Designing a nanobody against an AraC/XylS-type helix-turn-helix domain

A protein surface that mixes aromatic rings, charged side chains and exposed backbone poses a chemical problem: a binder has to cover the greasy parts without stranding the polar groups beside them. Our target, an HTH araC/xylS-type domain-containing protein from Pseudomonadota, offers such a surface on a largely helical site, and our binder is a 119-residue nanobody. All structures and effects described here are computed, and none has been confirmed by experiment.

Target sequence: MSRREFQRVRDYCYAHLGQPLSLQTLATLCGLSRFQFLRRFQQHTGMTPHAWLKRLRLEQACRLLSRPEYSVAQVAAEVGFYDQSHFSRAFRQAFAVAPSAW

Starting nanobody: QVQLVESGGGLVQPGGSLRLSCAASGFTLSKFLMYWVRQAPGKGPEWLSHMWPDDGAIKYTDSVKGRFTISRDNAKNTLYLQMNSLKPDDTAVYYCVAINFEGPRFRYWGQGTQVTVSS

Co-folded model of the target and the binder:
């Protein structure tokens, strides 16, 4: 997987974070099967697309939490987490602090 | 090899000032999300302030607003925390943290530097 192909996947995911993002959709962007995409993505990044997408959602969450118009619940929904409870747990594991403290 | 080394801690009287430094090596500090965390004895970690890698946007927790200032010197690859009007409640080990959103290792911690505020 080239740096440009990876950046294309990253840009696409970032623009669509609040929506379901399937492995099939990402593989299609690269002209690959789901299995080929999974393997090449993991070789390039050292992680699964699911784990990587969670990090991207958490990155955007940090940016939104800096804005006063967003609640934690709204941020969780905006970045594509199923509910606030799952979001808060993932955020604390990643950053060692609660999203409300951010 | 990524490394964060904090320094500048010590014993200071209430109302005093300290400047903490976090020297980064193995990466370009301005490319990572950087933040300061402190941990007092018997307590969990407390986020204090962060600085974003792109525009350098800054945020502080309420308990340190107006007293602490985060900054960076890109030429020295170093993050700073200027701490003024120190209180006994500021006594803790202070850590700098680097967040890499793109690599397999997400979070790097420094070793910490002890700050003690006491008469």

Residues are numbered sequentially along each chain, without an antibody numbering scheme. Mutations are always in the binder, and each variant is made from, and compared with, the best design so far, which we call the working design.

1. It is through Glu102 to Leu and Gly103 to Val that the binder is first modified, and its predicted affinity falls. Both positions lie in CDR3, where Glu102 forms a salt bridge with target Arg10 and the backbone of Gly103 hydrogen-bonds to target Arg55. The variant cannot be placed reliably on the target. Leucine gives up the charge and valine restricts a backbone that glycine leaves free, so either could be responsible.

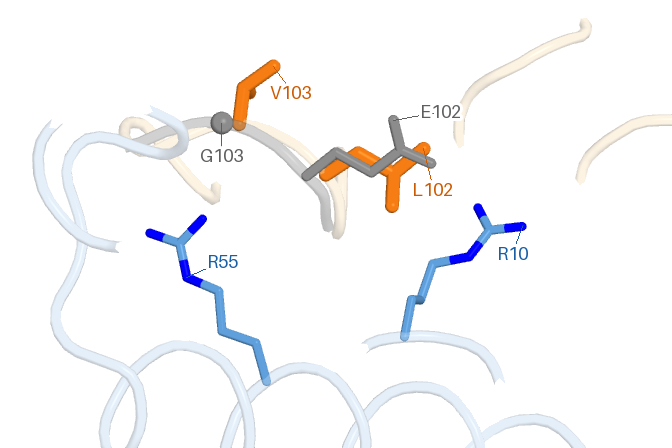
Glu102 to Leu and Gly103 to Val near target Arg10 and Arg55, with old side chains gray, new ones orange and target residues blue. The close-ups each come from a single predicted structure, whose polar contacts are dashed; the description keeps to bonds found in a majority of the models.

2. With Pro104 to Ser, predicted binding is likely equal to that of the working design. This CDR3 residue hydrogen-bonds to target Arg55 through its backbone, and serine does the same. A main-chain contact can survive a change of side chain, and the proline ring appears dispensable. With nothing gained, Pro104 stays.

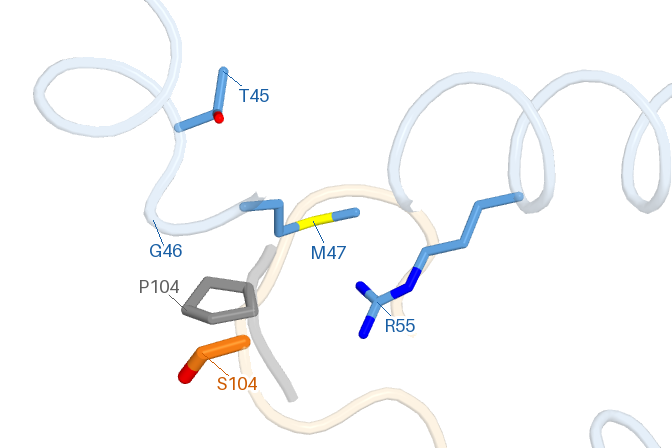
Pro104 to Ser, with target Thr45, Gly46, Met47 and Arg55.

3. Modelled binding, given Ile99 to Thr and Arg107 to Ser, drops. In the working design's CDR3, Ile99 rests against target Phe95, and Arg107 hydrogen-bonds to the backbone of target Gln93 and Ala94. Threonine offers the ring less hydrocarbon and serine has far less reach than arginine, but no dependable pose emerges and we cannot divide the blame.

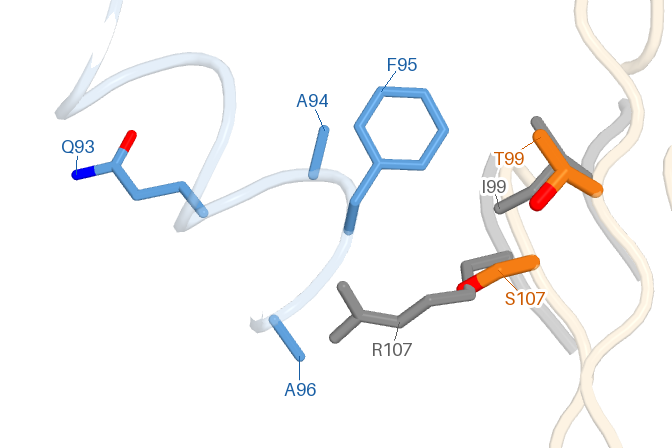
Ile99 to Thr and Arg107 to Ser, with target Gln93, Ala94, Phe95 and Ala96.

4. Here Tyr35 to Arg and Glu102 to Lys sharply lower predicted binding. Tyr35, in CDR1, hydrogen-bonds to the backbone of target Phe95 and leans on target Trp102, while binder Glu102 pairs with target Arg10. The variant's position on the target is uncertain. Both mutations bring positive charge to a site already carrying several arginines, which plausibly works against them.

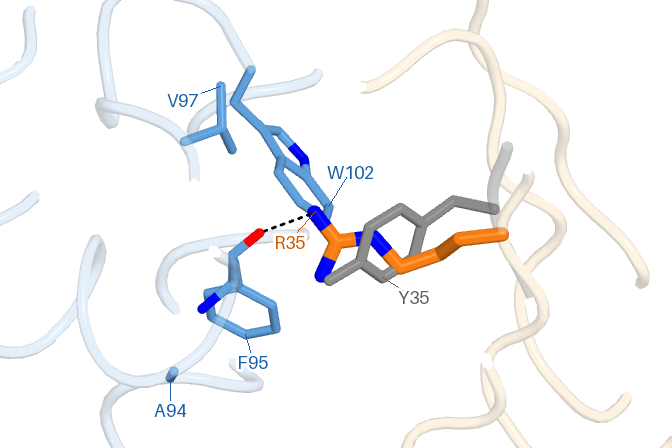
Tyr35 to Arg, with target Ala94, Phe95, Val97 and Trp102.

5. The binder is modified through Phe101 to Tyr and Arg107 to Ser, and its computed affinity falls steeply. Phe101, in CDR3, lies against target Glu59 and Phe95, where an added hydroxyl would need both room and a polar partner. Serine again removes the arginine that reaches the target backbone. No trustworthy complex results, so the hydroxyl is only a suspect.

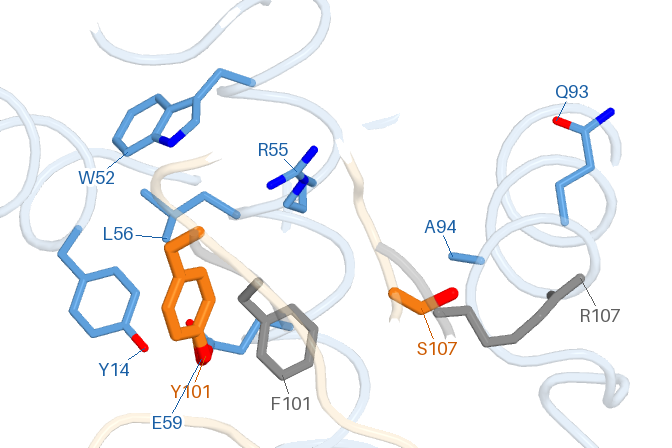
Phe101 to Tyr and Arg107 to Ser, with target Tyr14, Trp52, Arg55, Leu56, Glu59, Gln93 and Ala94.

6. For Lys59 to Met, predicted binding is likely worse than that of the working design. Lys59, in CDR2, donates hydrogen bonds to the backbone of target Leu65 and Trp102. Methionine has a similar shape but no amino group, and the variant finds no settled pose. In this setting the lysine's polar tip seems to help hold the binder in place.

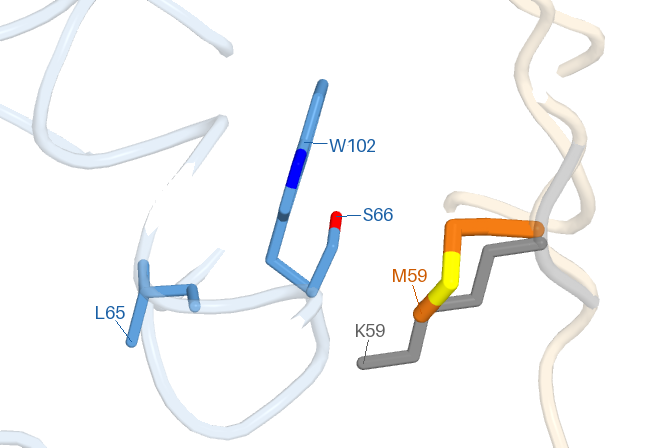
Lys59 to Met laid onto the earlier design's pose, with target Leu65, Ser66 and Trp102.

7. Given Lys59 to Leu and Phe106 to Tyr, expected binding drops a long way. Leucine cannot make the lysine's hydrogen bonds either. Phe106, in CDR3, sits against target Arg55, Ala94 and Phe95, a largely nonpolar spot that may have no use for a hydroxyl. The docking is too uncertain to show which change matters more.

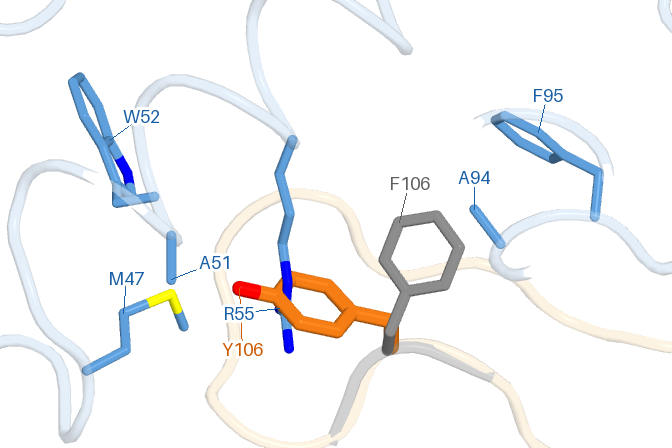
Phe106 to Tyr laid onto the earlier design's pose, with target Met47, Ala51, Trp52, Arg55, Ala94 and Phe95.

8. Here Phe101 to Val greatly lowers predicted binding. The ring that covers target Glu59 and Phe95 gives way to a short, branched side chain, and the complex is no longer well defined. Since this mutation comes alone, we can assign the loss to it. Valine is hydrophobic too, so the position probably needs the size and flat face of the ring.

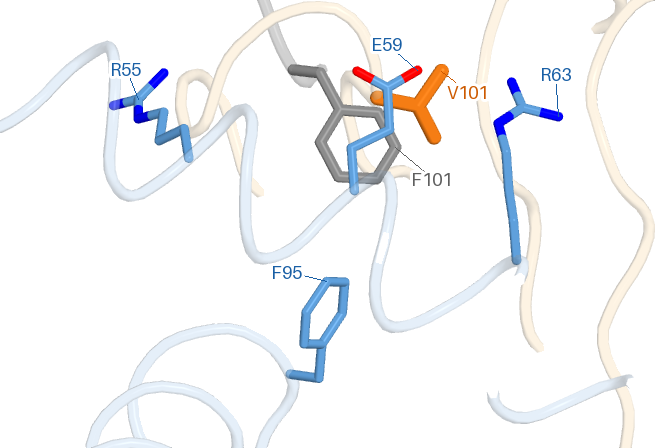
Phe101 to Val laid onto the earlier design's pose, with target Arg55, Glu59, Arg63 and Phe95.

9. It is through Leu33 to Met and Arg107 to Tyr that the binder changes next, and its modelled affinity falls far. Leu33, in CDR1, touches target Trp102, and Arg107 bonds to the backbone of target Gln93 and Ala94. Methionine is more flexible than leucine, and tyrosine puts a stiff ring in place of a pliable chain. Without a credible pose, the cause remains open.

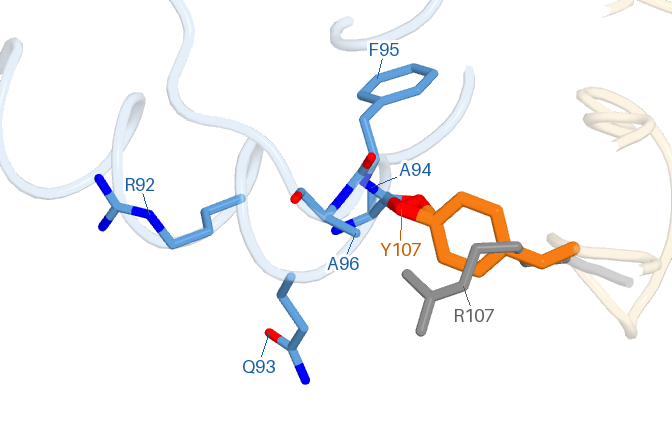
Arg107 to Tyr, with target Arg92, Gln93, Ala94, Phe95 and Ala96.

10. With Glu102 to Leu and Phe106 to Leu, predicted binding is likely better than that of the working design. Leu102 trades the salt bridge with target Arg10 for packing against target Trp52 and Leu56. Leu106 still meets target Arg55 and Ala94, though here it misses Phe95, and binder Phe101 gains a backbone hydrogen bond to target Arg55. Covering hydrophobic surface may be worth more than a salt bridge that competes with water, although the two mutations are not separated. Leu102 also appears in variant 1, which casts suspicion on Val103 there. Both leucines enter the working design.

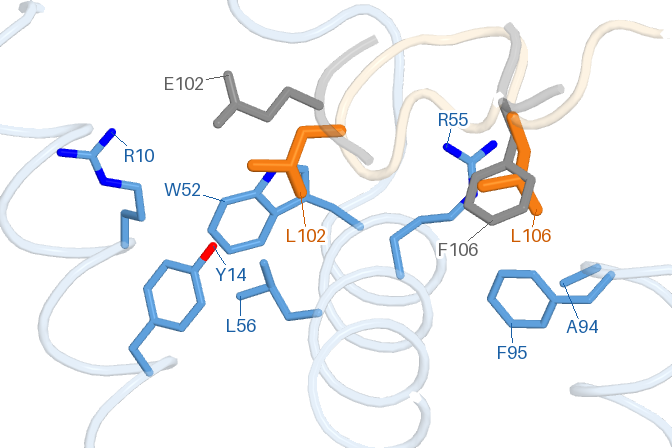
Glu102 to Leu and Phe106 to Leu, with target Arg10, Tyr14, Trp52, Arg55, Leu56, Ala94 and Phe95.

11. Computed binding, given Lys59 to Phe, drops sharply. In the new working design, Lys59 keeps its hydrogen bonds to the backbone of target Leu65 and Trp102 and also lies along target Ser66. A phenyl ring supplies neither bond, and the variant has no convincing placement. As with methionine, losing the amino group appears costly in these surroundings.

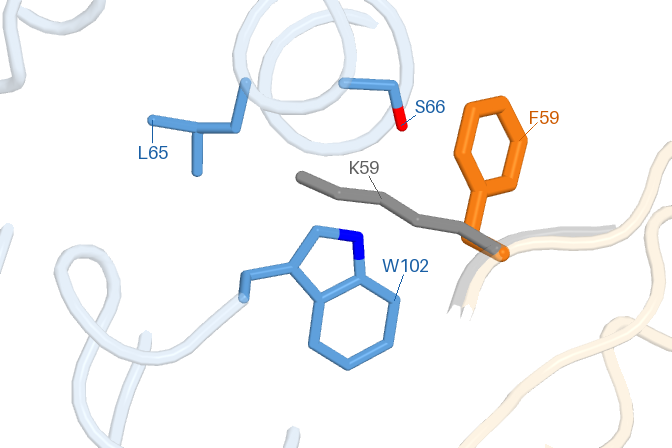
Lys59 to Phe laid onto the earlier design's pose, with target Leu65, Ser66 and Trp102.

12. Here Lys59 to Phe and Gly103 to Val strongly lower predicted binding. The lysine's hydrogen bonds are again forfeited, the glycine whose backbone meets target Arg55 is replaced, and the pose is unresolved. Phe59 alone already causes a large loss, so we learn only that Val103 does not rescue it.

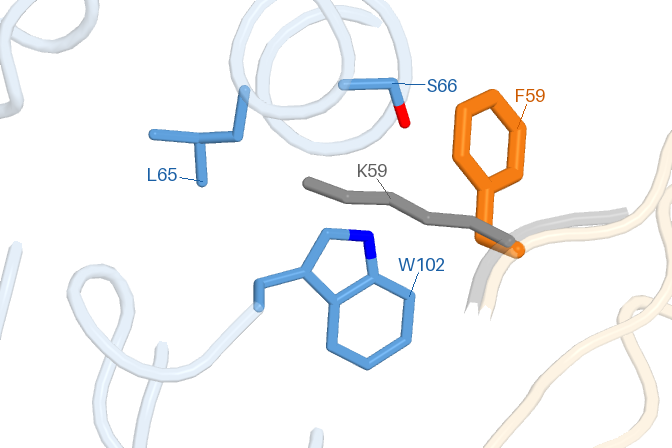
Lys59 to Phe laid onto the earlier design's pose, with target Leu65, Ser66 and Trp102.

13. The binder is modified through Tyr35 to Val and Lys59 to Phe, and its predicted affinity rises. Val35 has no lasting contact with the target, giving up the tyrosine's hold on target Phe95 and Trp102, while Phe59 settles against target Ser66. Binder Trp47, in the framework, now packs against target Phe95, and binder Phe101 reaches target Leu58. Binder Arg107 loses its bond to target Gln93, and binder Trp109 leaves target Ala96. The only difference from variant 11 is Val35, so the effect of Phe59 depends on position 35. Perhaps removing the bulky tyrosine lets the binder reseat itself. Both mutations are carried forward.

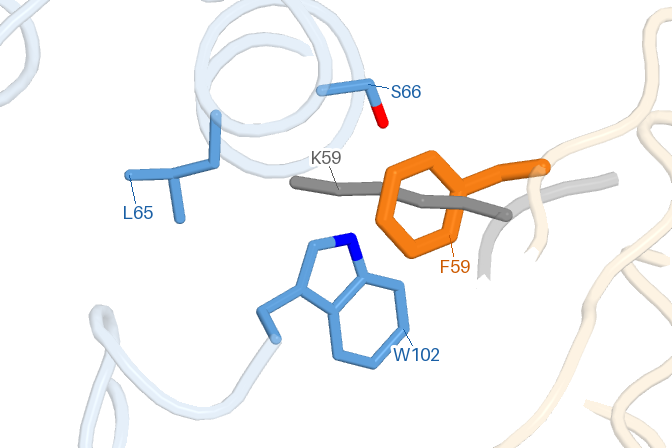
Lys59 to Phe, with target Leu65, Ser66 and Trp102.

14. For Arg107 to Gly, modelled binding is likely better than that of the working design. Arg107 now packs against target Ala94 and hydrogen-bonds to its backbone, whereas glycine makes no steady contact. Binder Trp47 gains a hydrogen bond to the backbone of target Phe95, and binder Ile99 slips off that residue. The contacts do not fully explain the gain, though glycine may let the base of CDR3 relax. The earlier losses involving position 107 each included a second mutation and another background, so they never establish a need for arginine. Gly107 is kept.

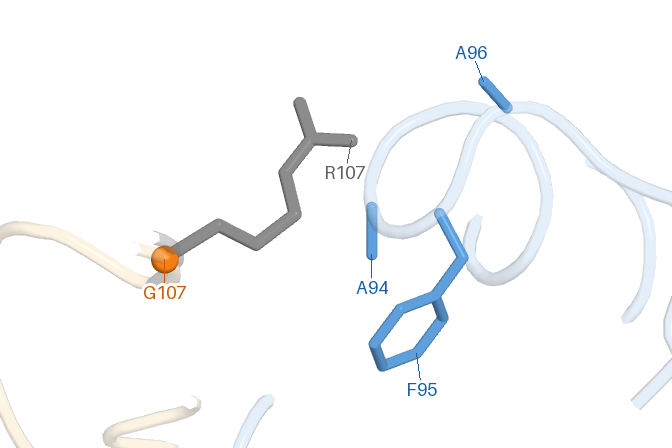
Arg107 to Gly, with target Ala94, Phe95 and Ala96.

15. Predicted binding, given Leu106 to Phe, stays level. Leu106 by now touches target Arg55, Ala94 and Phe95, and the restored ring touches the same residues, while binder Pro104 loses its backbone hydrogen bond to target Arg55. Either hydrophobic side chain seems to serve. This points to Leu102 as the likelier source of the gain in variant 10, although the background has since changed. Leu106 remains.

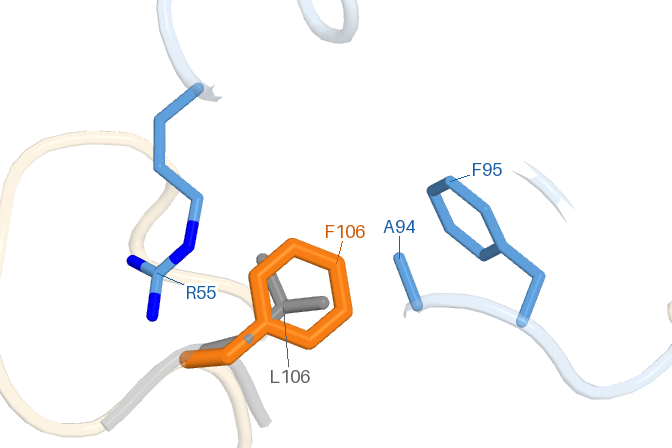
Leu106 to Phe, with target Arg55, Ala94 and Phe95.

16. Here Phe59 to Gln keeps expected binding steady. Phe59 lies against target Ser66 and Trp102, and glutamine retains only the contact with Ser66. With Val35 and Gly107 in place, the aromatic ring evidently adds little, which suggests that the gain in variant 13 owes more to losing the tyrosine. The working design keeps Phe59.

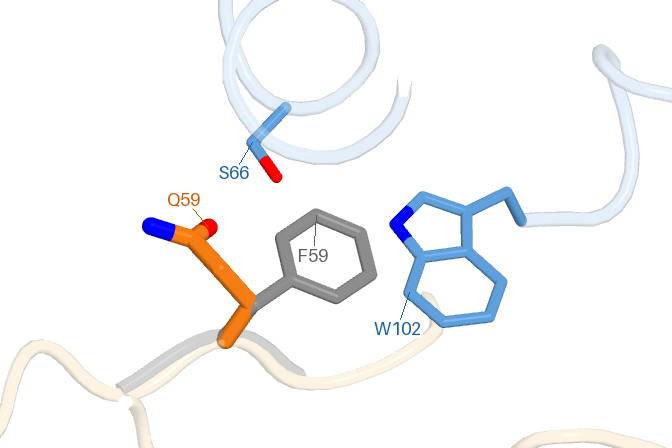
Phe59 to Gln, with target Ser66 and Trp102.

17. It is through Phe59 to Lys and Leu102 to Ser that the binder is modified, and its predicted affinity falls heavily. Lys59 keeps the contact with target Ser66 and recovers a hydrogen bond to the backbone of target Trp102. Where Leu102 packs against target Trp52, Arg55 and Leu56, serine only grazes target Thr45, Met47 and Trp52. Binder Phe101 also loses target Leu58, while binder Ile99 returns to target Phe95. The uncovered hydrophobic patch is the likelier cause, though neither mutation is tested alone here. Neither is adopted.

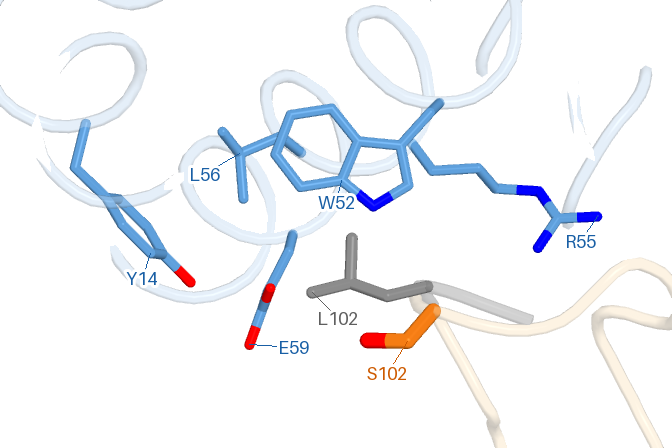
Leu102 to Ser, with target Tyr14, Trp52, Arg55, Leu56 and Glu59.

The best design overall is variant 14, which carries Tyr35 to Val, Lys59 to Phe, Glu102 to Leu, Phe106 to Leu and Arg107 to Gly. It is predicted to bind far better than the starting nanobody, and its interface is modelled with confidence.

Final nanobody: QVQLVESGGGLVQPGGSLRLSCAASGFTLSKFLMVWVRQAPGKGPEWLSHMWPDDGAIFYTDSVKGRFTISRDNAKNTLYLQMNSLKPDDTAVYYCVAINFLGPRLGYWGQGTQVTVSS

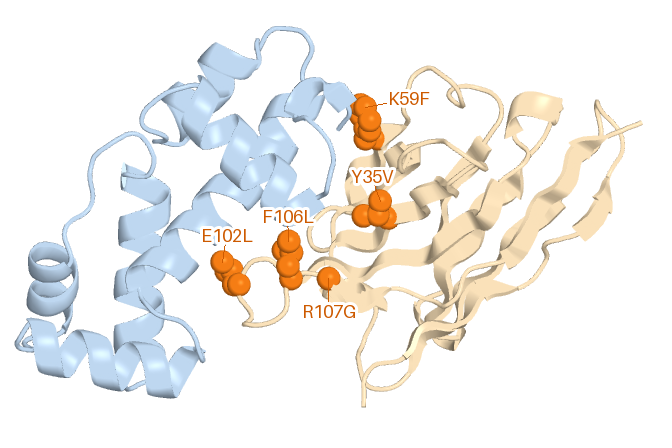
The whole final complex, with the target pale blue, the binder pale orange and the side chains that differ from the start as orange spheres.

What the predictions favor against this target is hydrophobic packing by CDR3 around a set of backbone hydrogen bonds. They favor phenylalanine at binder position 101, against target Leu58, Glu59, Cys62 and Phe95, and leucine at 102, against target Trp52, Arg55 and Leu56. At 106 either leucine or phenylalanine covers target Ala94 and Phe95. The backbone of binder residues 101, 103 and 104 holds target Arg55, with glycine the safest choice at 103.

Around this loop, binder Leu33, Trp47 and His50 gather on target Trp102, and Trp47 also engages target Phe95 and Val97. Binder Trp52 lies across target Glu59, Cys62 and Arg63, and binder Asp54 forms a salt bridge with that arginine. None of these residues is varied alone, so their value is inferred from the model.

The predictions also favor small residues at binder positions 35 and 107, even at the price of direct contacts. Position 59 does best with lysine among the residues tried alongside Tyr35, but accepts phenylalanine or glutamine in the later design with Val35. The clearest things to avoid are shrinking Phe101 and removing the amino group of Lys59 while Tyr35 remains. On the weaker evidence of paired mutations, the predictions also disfavor serine at 102, valine at 103, tyrosine at 101 or 106, and positive charge at 35 or 102.